Side-chain replacements in an antibody Fv modelled against a DUF1543 protein

The target was a DUF1543 domain-containing protein from Neisseriales.

Target sequence: MKLFIIHVGYYDYDIGMYELHSQFLVASDTAAAAKAKVMAKDVFKAKQMHIDGIQEINQVEGYSLSLQPSTQHIENKIYNYSEIKAL

Starting Fv, numbered sequentially along each chain: VH: QVQLQESGPGLVKPSETLSVTCTVSGGSISDSFQLWGWIRQPPGKGLEWIGSINSRGRTFYNPSLKSRVTISVDTSKNQFSLKLSSVTAADTAVYYCARSSLELDPELRVLFLKGIDHWGQGTLVTVSS VL: DIQMTQSPSTLSASVGDSVTITCRASQSIVFLVAWYQQKPGKAPKLLIYKASTLESGVPSRFSGSGSGTEFTLTISSLQPDDFATYYCQQNFRTPRTFGQGTKLEIK

The predicted pose of the binder on its target:
Amino acid sequence: MKLFIIHVGYYDYDIGMYELHSQFLVASDTAAAAKAKVMAKDVFKAKQMHIDGIQEINQVEGYSLSLQPSTQHIENKIYNYSEIKAL
Amino acid sequence: QVQLQESGPGLVKPSETLSVTCTVSGGSISDSFQLWGWIRQPPGKGLEWIGSINSRGRTFYNPSLKSRVTISVDTSKNQFSLKLSSVTAADTAVYYCARSSLELDPELRVLFLKGIDHWGQGTLVTVSS
Amino acid sequence: DIQMTQSPSTLSASVGDSVTITCRASQSIVFLVAWYQQKPGKAPKLLIYKASTLESGVPSRFSGSGSGTEFTLTISSLQPDDFATYYCQQNFRTPRTFGQGTKLEIK
């Protein structure tokens, strides 16, 4: 089980915005399975997204990644702009 | 706090043009990822989406009204307006101006439209001889 | 155009009850539905968007669920202030259509 970052692009035609980008983090055994998981997401279909890139993340700054299953939900910590400025 | 206030004539003759202006206060009509729109409600009836406009002037209209509707923005006055041509008694309704904001979903990191998060008080426009 | 059909059209309940209002889309709208409350003579008020996200300042007794074509608004432990008309709206594609409304009346 590996960590993938799936880079996506989309337009919001109902708002008339320029091309927008996002990233999905996916736990998967292969890049192909990670791609399939992202394409199956409701948001991917709703926004008519396209995949721009896939990264398999195995090491960060000398640290090897190991994904461990969890039986409890753990929230990701998200810092807003104001909180970032206070760091 | 963003506030929306409709203004315009409350009485319009058949075959003429209905005109309503929305004045935005407590925020800028040009400053964000927002849609400015018009909703109407005939007395005792449900809500009908008329159309919307973004801060750069791109419009989206209900196809049932498209041939008769014009929505415009005046950034210098912080206002947007509705014109509906060739009105009949069926166009008698309360007219609401509306704001819909984009919000980034923090988990998906995708922009979504919230729905209509700010409404004007509404103004009744009656079409009558 | 995507049609939004609400049921029931009218719902009678007592203070303290829990009620559910349903909204069906004529095609999948994923989760892009909003719910509004409207009291007589007032503008509608946004309650819920993206099917289940509560708008700021809305009491937690309001909740939303659903995806695809079927959506529900649930109001638990009804308060006197909750007797109003409720509308769903799809935000998937223009025209952004509303359901016909559900009037929640005191029994």
């Amino acid at each position: 089980m590996k960590l993938f970052i799936i880079h996506v692009g989309y337009y919001d035609y109902d708002i008339g915005m320029y091309e927008l980008h996002s990233q999905f983090l996916v736990a998967s055994d292969t890049a192909a399975a990670a791609k399939a998981k992202v394409m199956a997401k409701d948001v991917f279909k709703a926004k008519q997204m396209h995949i721009d890139g896939i990264q398999e993340i195995n090491q960060v700054e000398g640290y090897s990644l190991s994904l461990q299953p969890s039986t409890q939900h753990i929230e990701n910590k998200i810092y807003n702009y104001s909180e970032i400025k206070a760091l | 706090q963003v506030q929306l206030q409709e203004s315009g004539p409350g009485l319009v003759k058949p075959s003429e043009t209905l005109s309503v202006t929305c004045t935005v206060s407590g925020g800028s009509i040009s400053d964000s990822f927002q849609l400015w729109g018009w909703i109407r409600q005939p007395p005792g009836k449900g809500l009908e989406w008329i159309g919307s406009i973004n801060s750069r002037g791109r419009t989206f209209y209900n196809p049932s009204l498209k041939s008769r509707v014009t929505i415009s923005v005046d950034t210098s006055k912080n206002q947007f307006s509705l014109k509906l041509s060739s009105v009949t008694a069926a166009d008698t309704a309360v007219y609401y101006c509306a704001r819909s904001s984009l919000e980034l979903d923090p988990e998906l990191r995708v922009l979504f439209l919230k729905g209509i998060d700010h409404w004007g008080q509404g103004t009744l426009v009656t079409v009558s001889s | 155009d995507i049609q939004m059909t609400q049921s029931p059209s009218t719902l009678s309940a007592s203070v303290g009850d829990s009620v559910t209002i349903t909204c069906r889309a004529s095609q999948s709208i994923v989760f892009l539905v909003a719910w509004y409350q409207q009291k007589p003579g007032k503008a509608p008020k946004l309650l819920i968007y993206k099917a289940s996200t509560l708008e700021s300042g809305v009491p937690s007794r309001f909740s939303g669920s659903g995806s695809g074509t079927e959506f529900t608004l649930t109001i638990s432990s009804l308060q006197p202030d909750d007797f109003a008309t409720y509308y769903c709206q799809q935000n998937f594609r223009t025209p952004r259509t509303f359901g016909q409304g559900t009037k929640l009346e005191i029994k």

All structures and binding effects described here were computed, and none was measured.

(1) Heavy L35M in CDR-H1 and light F31N in CDR-L1 together weakened the modelled interaction relative to the starting design. Heavy L35 had rested against target I15 in a loop, and light F31 against target D42 in a helix. The variant could not be placed reliably, so any cost of the more flexible methionine or the smaller, polar asparagine remained conjecture.

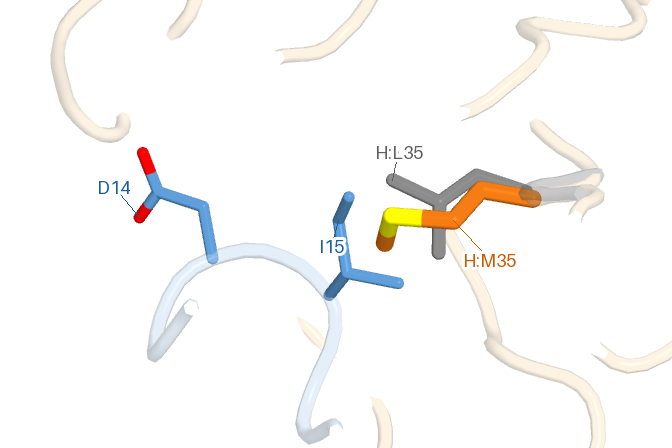
Heavy L35M near target D14 and I15, with the variant laid onto the earlier pose and the old side chain in gray, the new one in orange and target residues in blue. Each close-up shows one of several predicted models, with close polar atoms joined by dashes; the text counts only contacts that most of the models share.

(2) With heavy P106S, light L32S and light R96S, predicted affinity fell sharply. Heavy P106 in CDR-H3 had lain against target I78, light L32 had grazed target A46, and light R96 in CDR-L3 had formed a salt bridge and a hydrogen bond with target D14. Serine could supply neither the nonpolar surface nor the charge, a plausible explanation, although no dependable pose emerged.

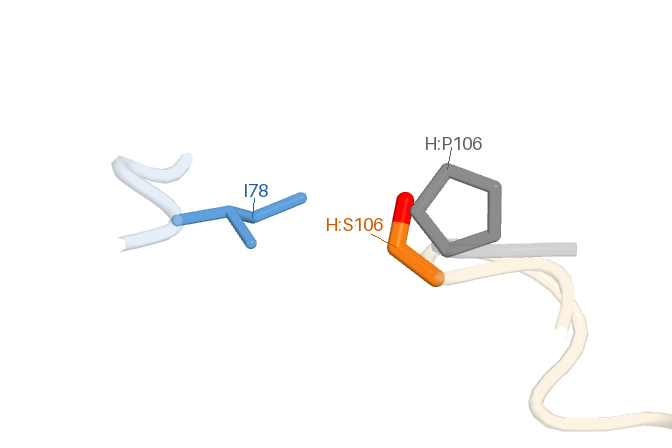
Heavy P106S beside target I78.

(3) Heavy F33M, heavy L111R and light R96N were predicted to diminish binding, and left the binding mode uncertain. Heavy F33 in CDR-H1 had contacted target M17, while heavy L111 in CDR-H3 had met target L20 and hydrogen-bonded through its backbone to target Y10 and K47. Putting a charge beside a leucine may have been costly, as may removing the light R96 salt bridge to target D14.

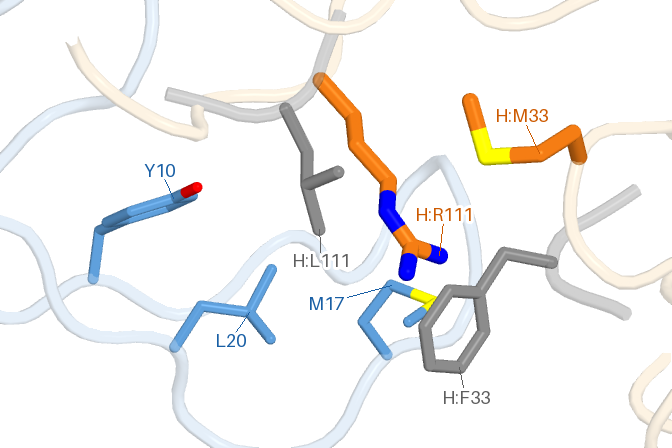
Heavy L111R and F33M with target Y10, M17 and L20.

(4) The modelled interaction became much weaker with heavy F33W, heavy R109N and light L32I. The original residues had, respectively, contacted target M17, made a backbone hydrogen bond to target S22 in a strand, and brushed target A46. Asparagine could in principle have kept that bond, and without a trustworthy pose the loss went unexplained.

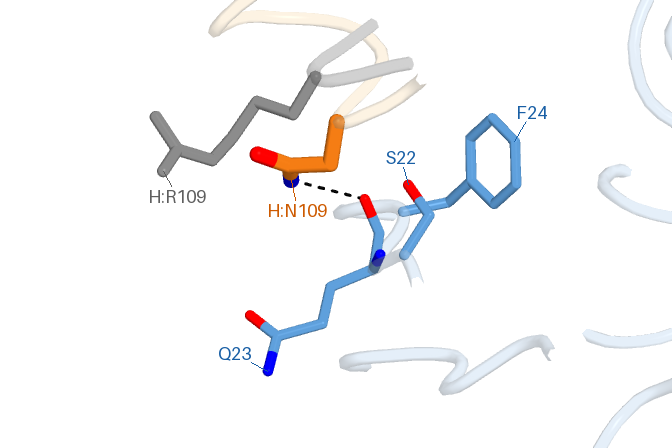
Heavy R109N alongside target S22, Q23 and F24.

(5) Combining heavy F33Y with the CDR-H2 replacements heavy R58F and F60Y lowered predicted affinity. Heavy F33 had lain on target M17 and heavy F60 on target D14 and I15, while heavy R58 had only skimmed target Y13 and G16. Added hydroxyls and a rigid ring may have fitted this loop poorly, but the variant's position was unresolved. The starting design remained the running best.

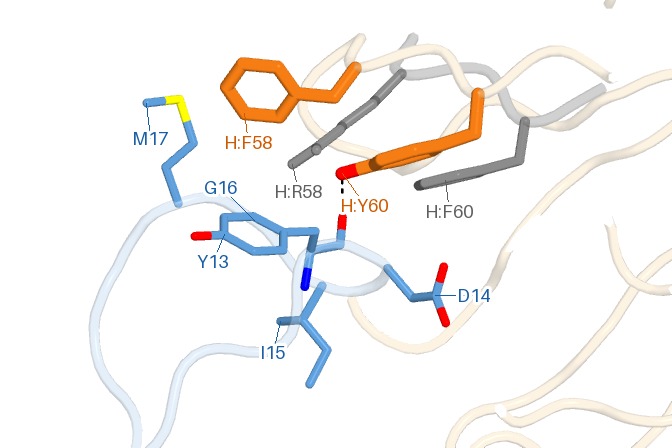
Heavy F60Y and R58F near the target segment from Y13 to M17.

(6) Heavy F112G and light R93S were predicted to diminish binding greatly, and no convincing complex was obtained. Heavy F112 in CDR-H3 had covered target V43 and K47 on the helix, whereas light R93 in CDR-L3 had only fringed target D14 and Q48. Removing the ring and loosening the backbone seemed the likelier cause, though the replacements were not separated.

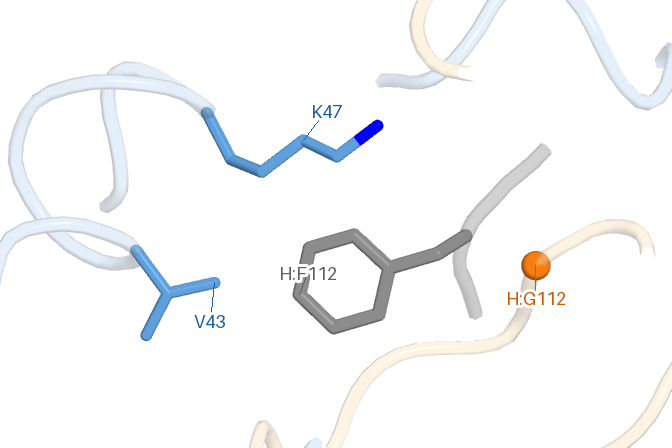
Heavy F112G facing target V43 and K47.

(7) Predicted affinity rose with heavy L111Y and light T94K, and this variant became the running best. Heavy Y111 kept the backbone bonds to target Y10 and K47 and the contact with target L20, and also reached target I15. In CDR-L3, light K94 turned a marginal contact with target D14 into a salt bridge. Either the larger ring or the complementary charge could have helped. Nearby, heavy N54 moved its hydrogen bond from the backbone of target I15 to that of Y13, and heavy F33 gained target I15, while heavy F60 lost target D14 and heavy L102 lost target M17.

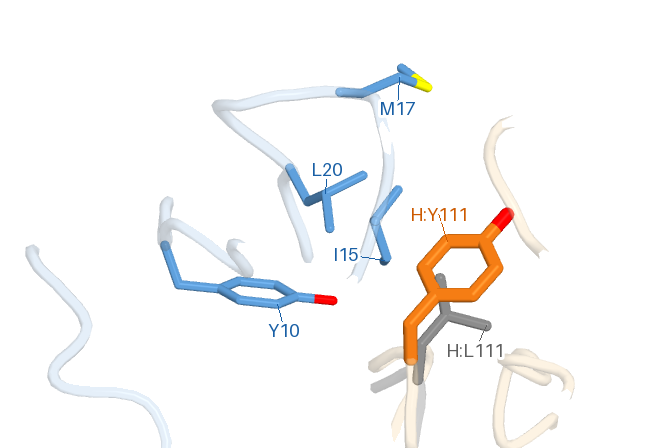
Heavy L111Y among target Y10, I15, M17 and L20.

(8) Heavy L102K and light V30N made the modelled interaction far weaker than that of the running best. In CDR-H3, heavy K102 retained the leucine's contacts with target D14 and I15 and formed salt bridges with target D12 and D14, but also came close to the like charge of target K47. Light N30 in CDR-L1 only grazed target D42, against which valine had packed. Repulsion, the cost of stripping water from lysine, or looser helix packing may have outweighed the new bridges.

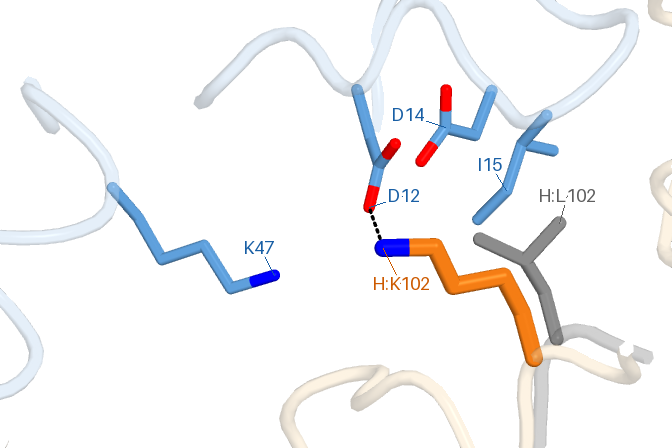
Heavy L102K with target D12, D14, I15 and K47.

(9) A large fall in predicted affinity followed heavy N54I and light R96F. Heavy N54 in CDR-H2 had bonded to the backbone of target Y13 and rested on target D14, the salt-bridge partner of light R96. Neither nonpolar side chain could reproduce those polar interactions, which may explain why the variant found no settled pose.

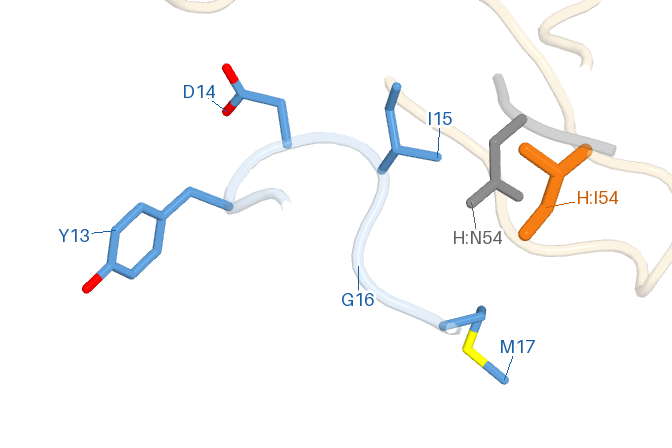
Heavy N54I next to the target segment from Y13 to M17.

(10) Heavy L102F and light F92Y were predicted to boost binding, and both were carried into the new running best. Heavy F102 kept target D14 and I15 and extended to target D12, as lysine had, but without bringing a charge near target K47. Light Y92 in CDR-L3 lay against target A46 just as phenylalanine had. The contacts hinted at a benefit from broader, neutral packing at heavy 102, without excluding one from the tyrosine.

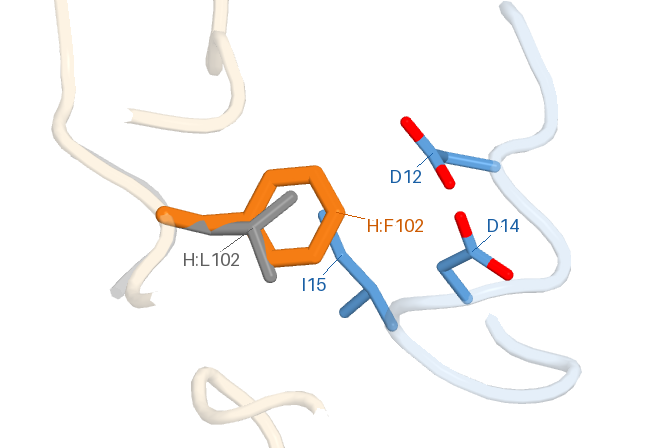
Heavy L102F beside target D12, D14 and I15.

(11) The modelled interaction weakened with heavy P106R and R109H. Heavy R106 made fuller contact with target I78 than proline had, and heavy H109 preserved the backbone bond to target S22. These contacts did not account for the decline.

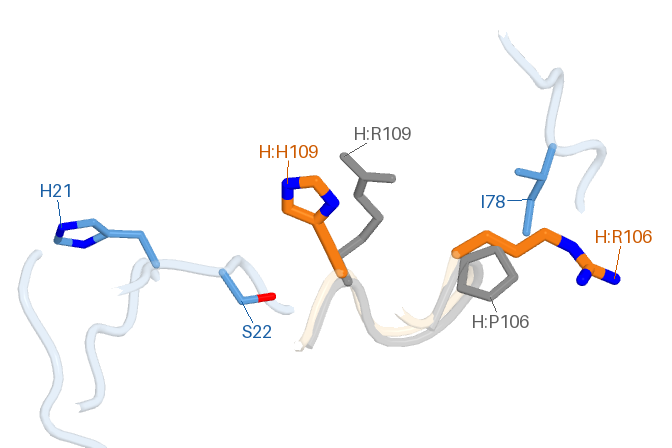
Heavy R109H and P106R with target H21, S22 and I78.

(12) Heavy S55M and R58M, both in CDR-H2, left predicted affinity essentially unchanged and were not retained. Heavy M55 just reached target I15, where serine had made no consistent contact. Heavy M58 kept the arginine's contact with target Y13 and added target M17. The extra nonpolar contact brought no evident net gain.

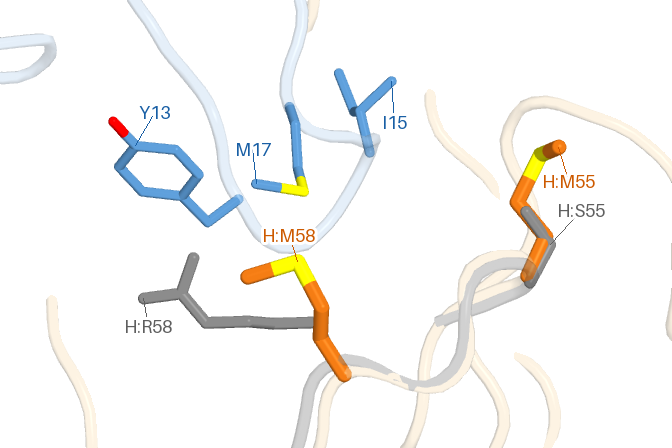
Heavy R58M and S55M near target Y13, I15 and M17.

(13) Predicted affinity dropped steeply with heavy F60L and P106V. Heavy F60 had by then come to rest against target Y13, and leucine lost that contact, whereas heavy V106 packed more fully on target I78 than proline had. Losing the contact between aromatic rings was a plausible cause, though valine may also have altered the shape of CDR-H3.

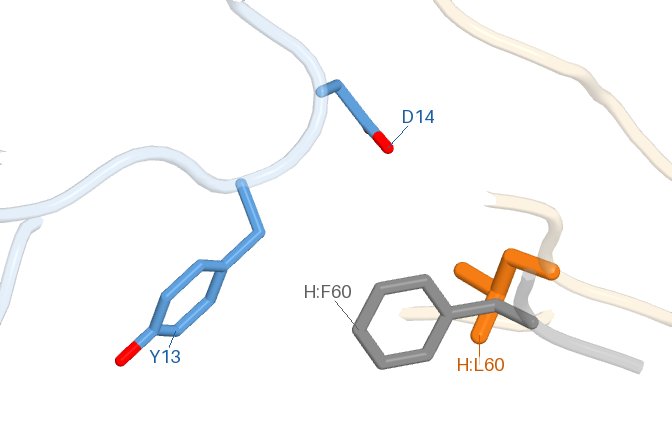
Heavy F60L near target Y13 and D14.

(14) Heavy S32F and N54D were predicted to diminish binding severely, and the variant had no credible pose. Heavy S32 in CDR-H1 had sat at the edge of target D14 and I15, where a ring may have been too bulky. Unlike heavy N54, aspartate could not donate a side-chain hydrogen bond to the backbone of target Y13, and it would have placed a negative charge beside target D14.

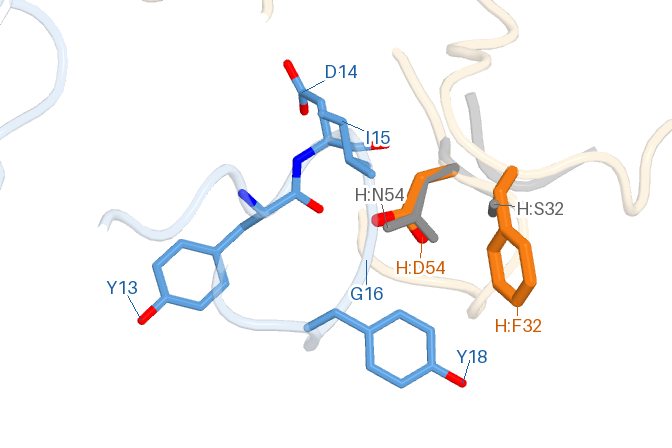
Heavy N54D and S32F, laid onto the earlier pose, with target Y13, D14, I15, G16 and Y18.

(15) With heavy N54I and F102W, the modelled interaction was much weaker. Heavy I54 still touched target D14 but lacked the bond to target Y13, and heavy W102 kept target D14 and I15 but not D12. Elsewhere, heavy L35 and light R96 lost their interactions with target D14, and heavy F60 left target Y13. The missing hydrogen bond or the larger ring may have unsettled the fit around this loop.

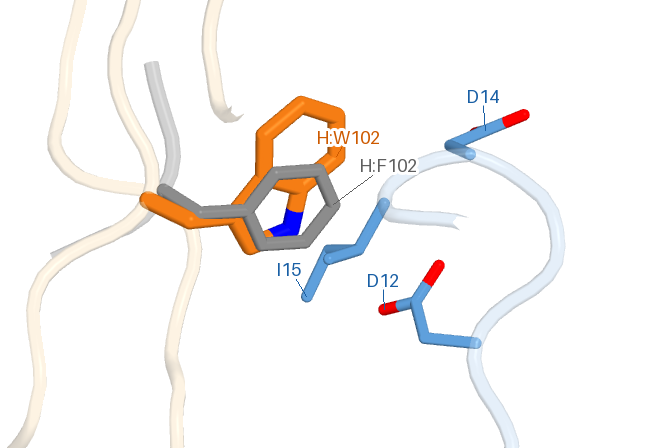
Heavy F102W with target D12, D14 and I15.

(16) Heavy R56K, R58M and D105L raised predicted affinity, giving a new running best. Heavy K56 in CDR-H2 touched target G16 more lightly than arginine had, while heavy M58 spread from target Y13 onto G16 and M17. Heavy L105 in CDR-H3 grazed target V43, where aspartate had made no lasting contact. Heavy L108 gained target F24 and V43, and heavy F112 gained target A46, while heavy F102 lost target D12, heavy V110 lost target V43, and heavy R109 lost its bond to target S22. Because heavy R58M had brought no gain in variant 12, a repacking of CDR-H3 prompted by leucine was an attractive but unproven explanation.

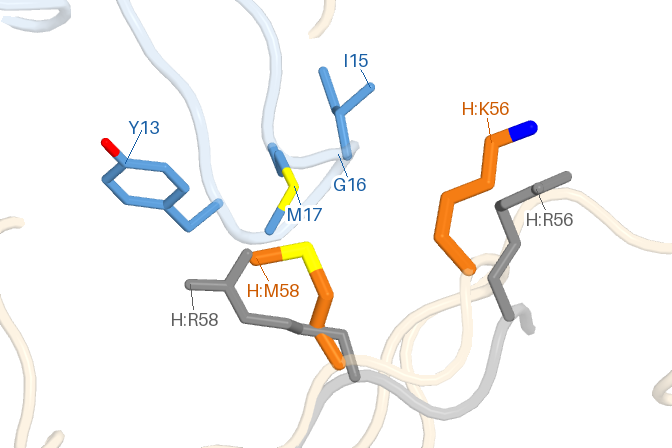
Heavy R58M and R56K with target Y13, I15, G16 and M17, the old binder laid onto the new pose.

(17) Predicted affinity held roughly level with heavy S55M and P106R, which were not adopted. Heavy M55 packed against target I15, which serine had only brushed, while heavy R106 kept little of the proline's contact with target I78. The effects may have cancelled, or both may have been minor.

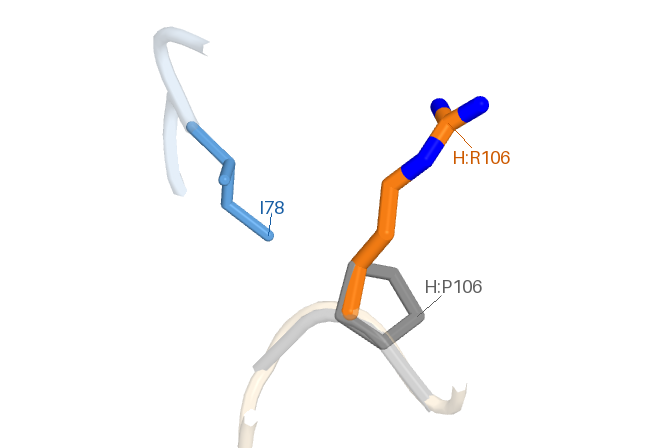
Heavy P106R beside target I78.

(18) Heavy K56R and P106R made no appreciable difference to the modelled interaction, and the running best was kept. Arginine and lysine at heavy 56 both skimmed target I15 and G16, while heavy R106 lost contact with target I78. Neither that contact nor the choice of basic residue at heavy 56 appeared decisive.

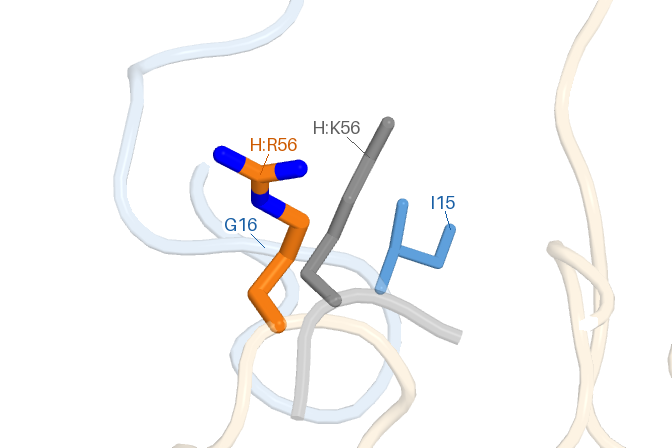
Heavy K56R near target I15 and G16.

Variant 16 was the best design overall, carrying heavy R56K, R58M, L102F, D105L and L111Y with light F92Y and T94K. Its predicted affinity was far higher than that of the starting design, although its modelled interface was only moderately certain.

Final Fv: VH: QVQLQESGPGLVKPSETLSVTCTVSGGSISDSFQLWGWIRQPPGKGLEWIGSINSKGMTFYNPSLKSRVTISVDTSKNQFSLKLSSVTAADTAVYYCARSSFELLPELRVYFLKGIDHWGQGTLVTVSS VL: DIQMTQSPSTLSASVGDSVTITCRASQSIVFLVAWYQQKPGKAPKLLIYKASTLESGVPSRFSGSGSGTEFTLTISSLQPDDFATYYCQQNYRKPRTFGQGTKLEIK

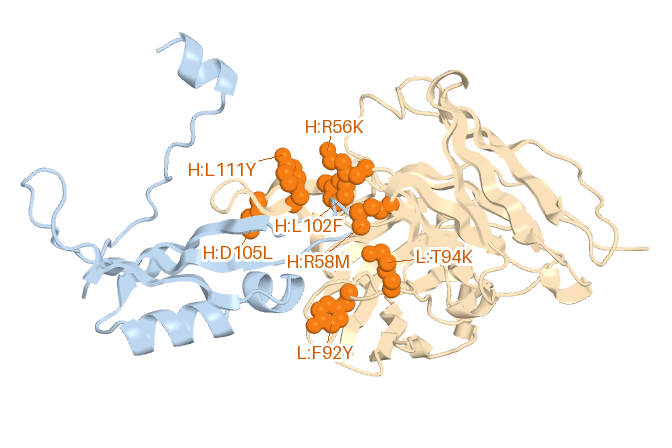
The final complex, with the target in pale blue, the binder in pale orange and side chains that differ from the start as orange spheres.

Because replacements were always made in groups, the preferences at individual positions were inferences. At the target loop from D12 to M17, the predictions favored positive charges at light 94 and 96 to pair with target D14, and asparagine at heavy 54 to bond to the backbone of target Y13. Around these, they favored uncharged packing: phenylalanine at heavy 33, 60 and 102, leucine at heavy 35 and perhaps methionine at heavy 58.

Along the target helix from D42 to K47, they favored nonpolar or aromatic side chains: heavy L108, V110 and F112, and light V30, F31, L32 and Y92. The backbones of heavy L108 and Y111 bonded to target S22 and K47, respectively. Heavy 55, 56 and 106 tolerated some substitution, but added contact with target I15 from heavy 55, or with target I78 from heavy 106, came with no predicted gain.

The predictions argued against replacing heavy F33, heavy N54 or light R96, against lysine or tryptophan at heavy 102, and against shrinking heavy F60, heavy F112 or the light-chain side chains on the helix, or exchanging the latter for small polar ones.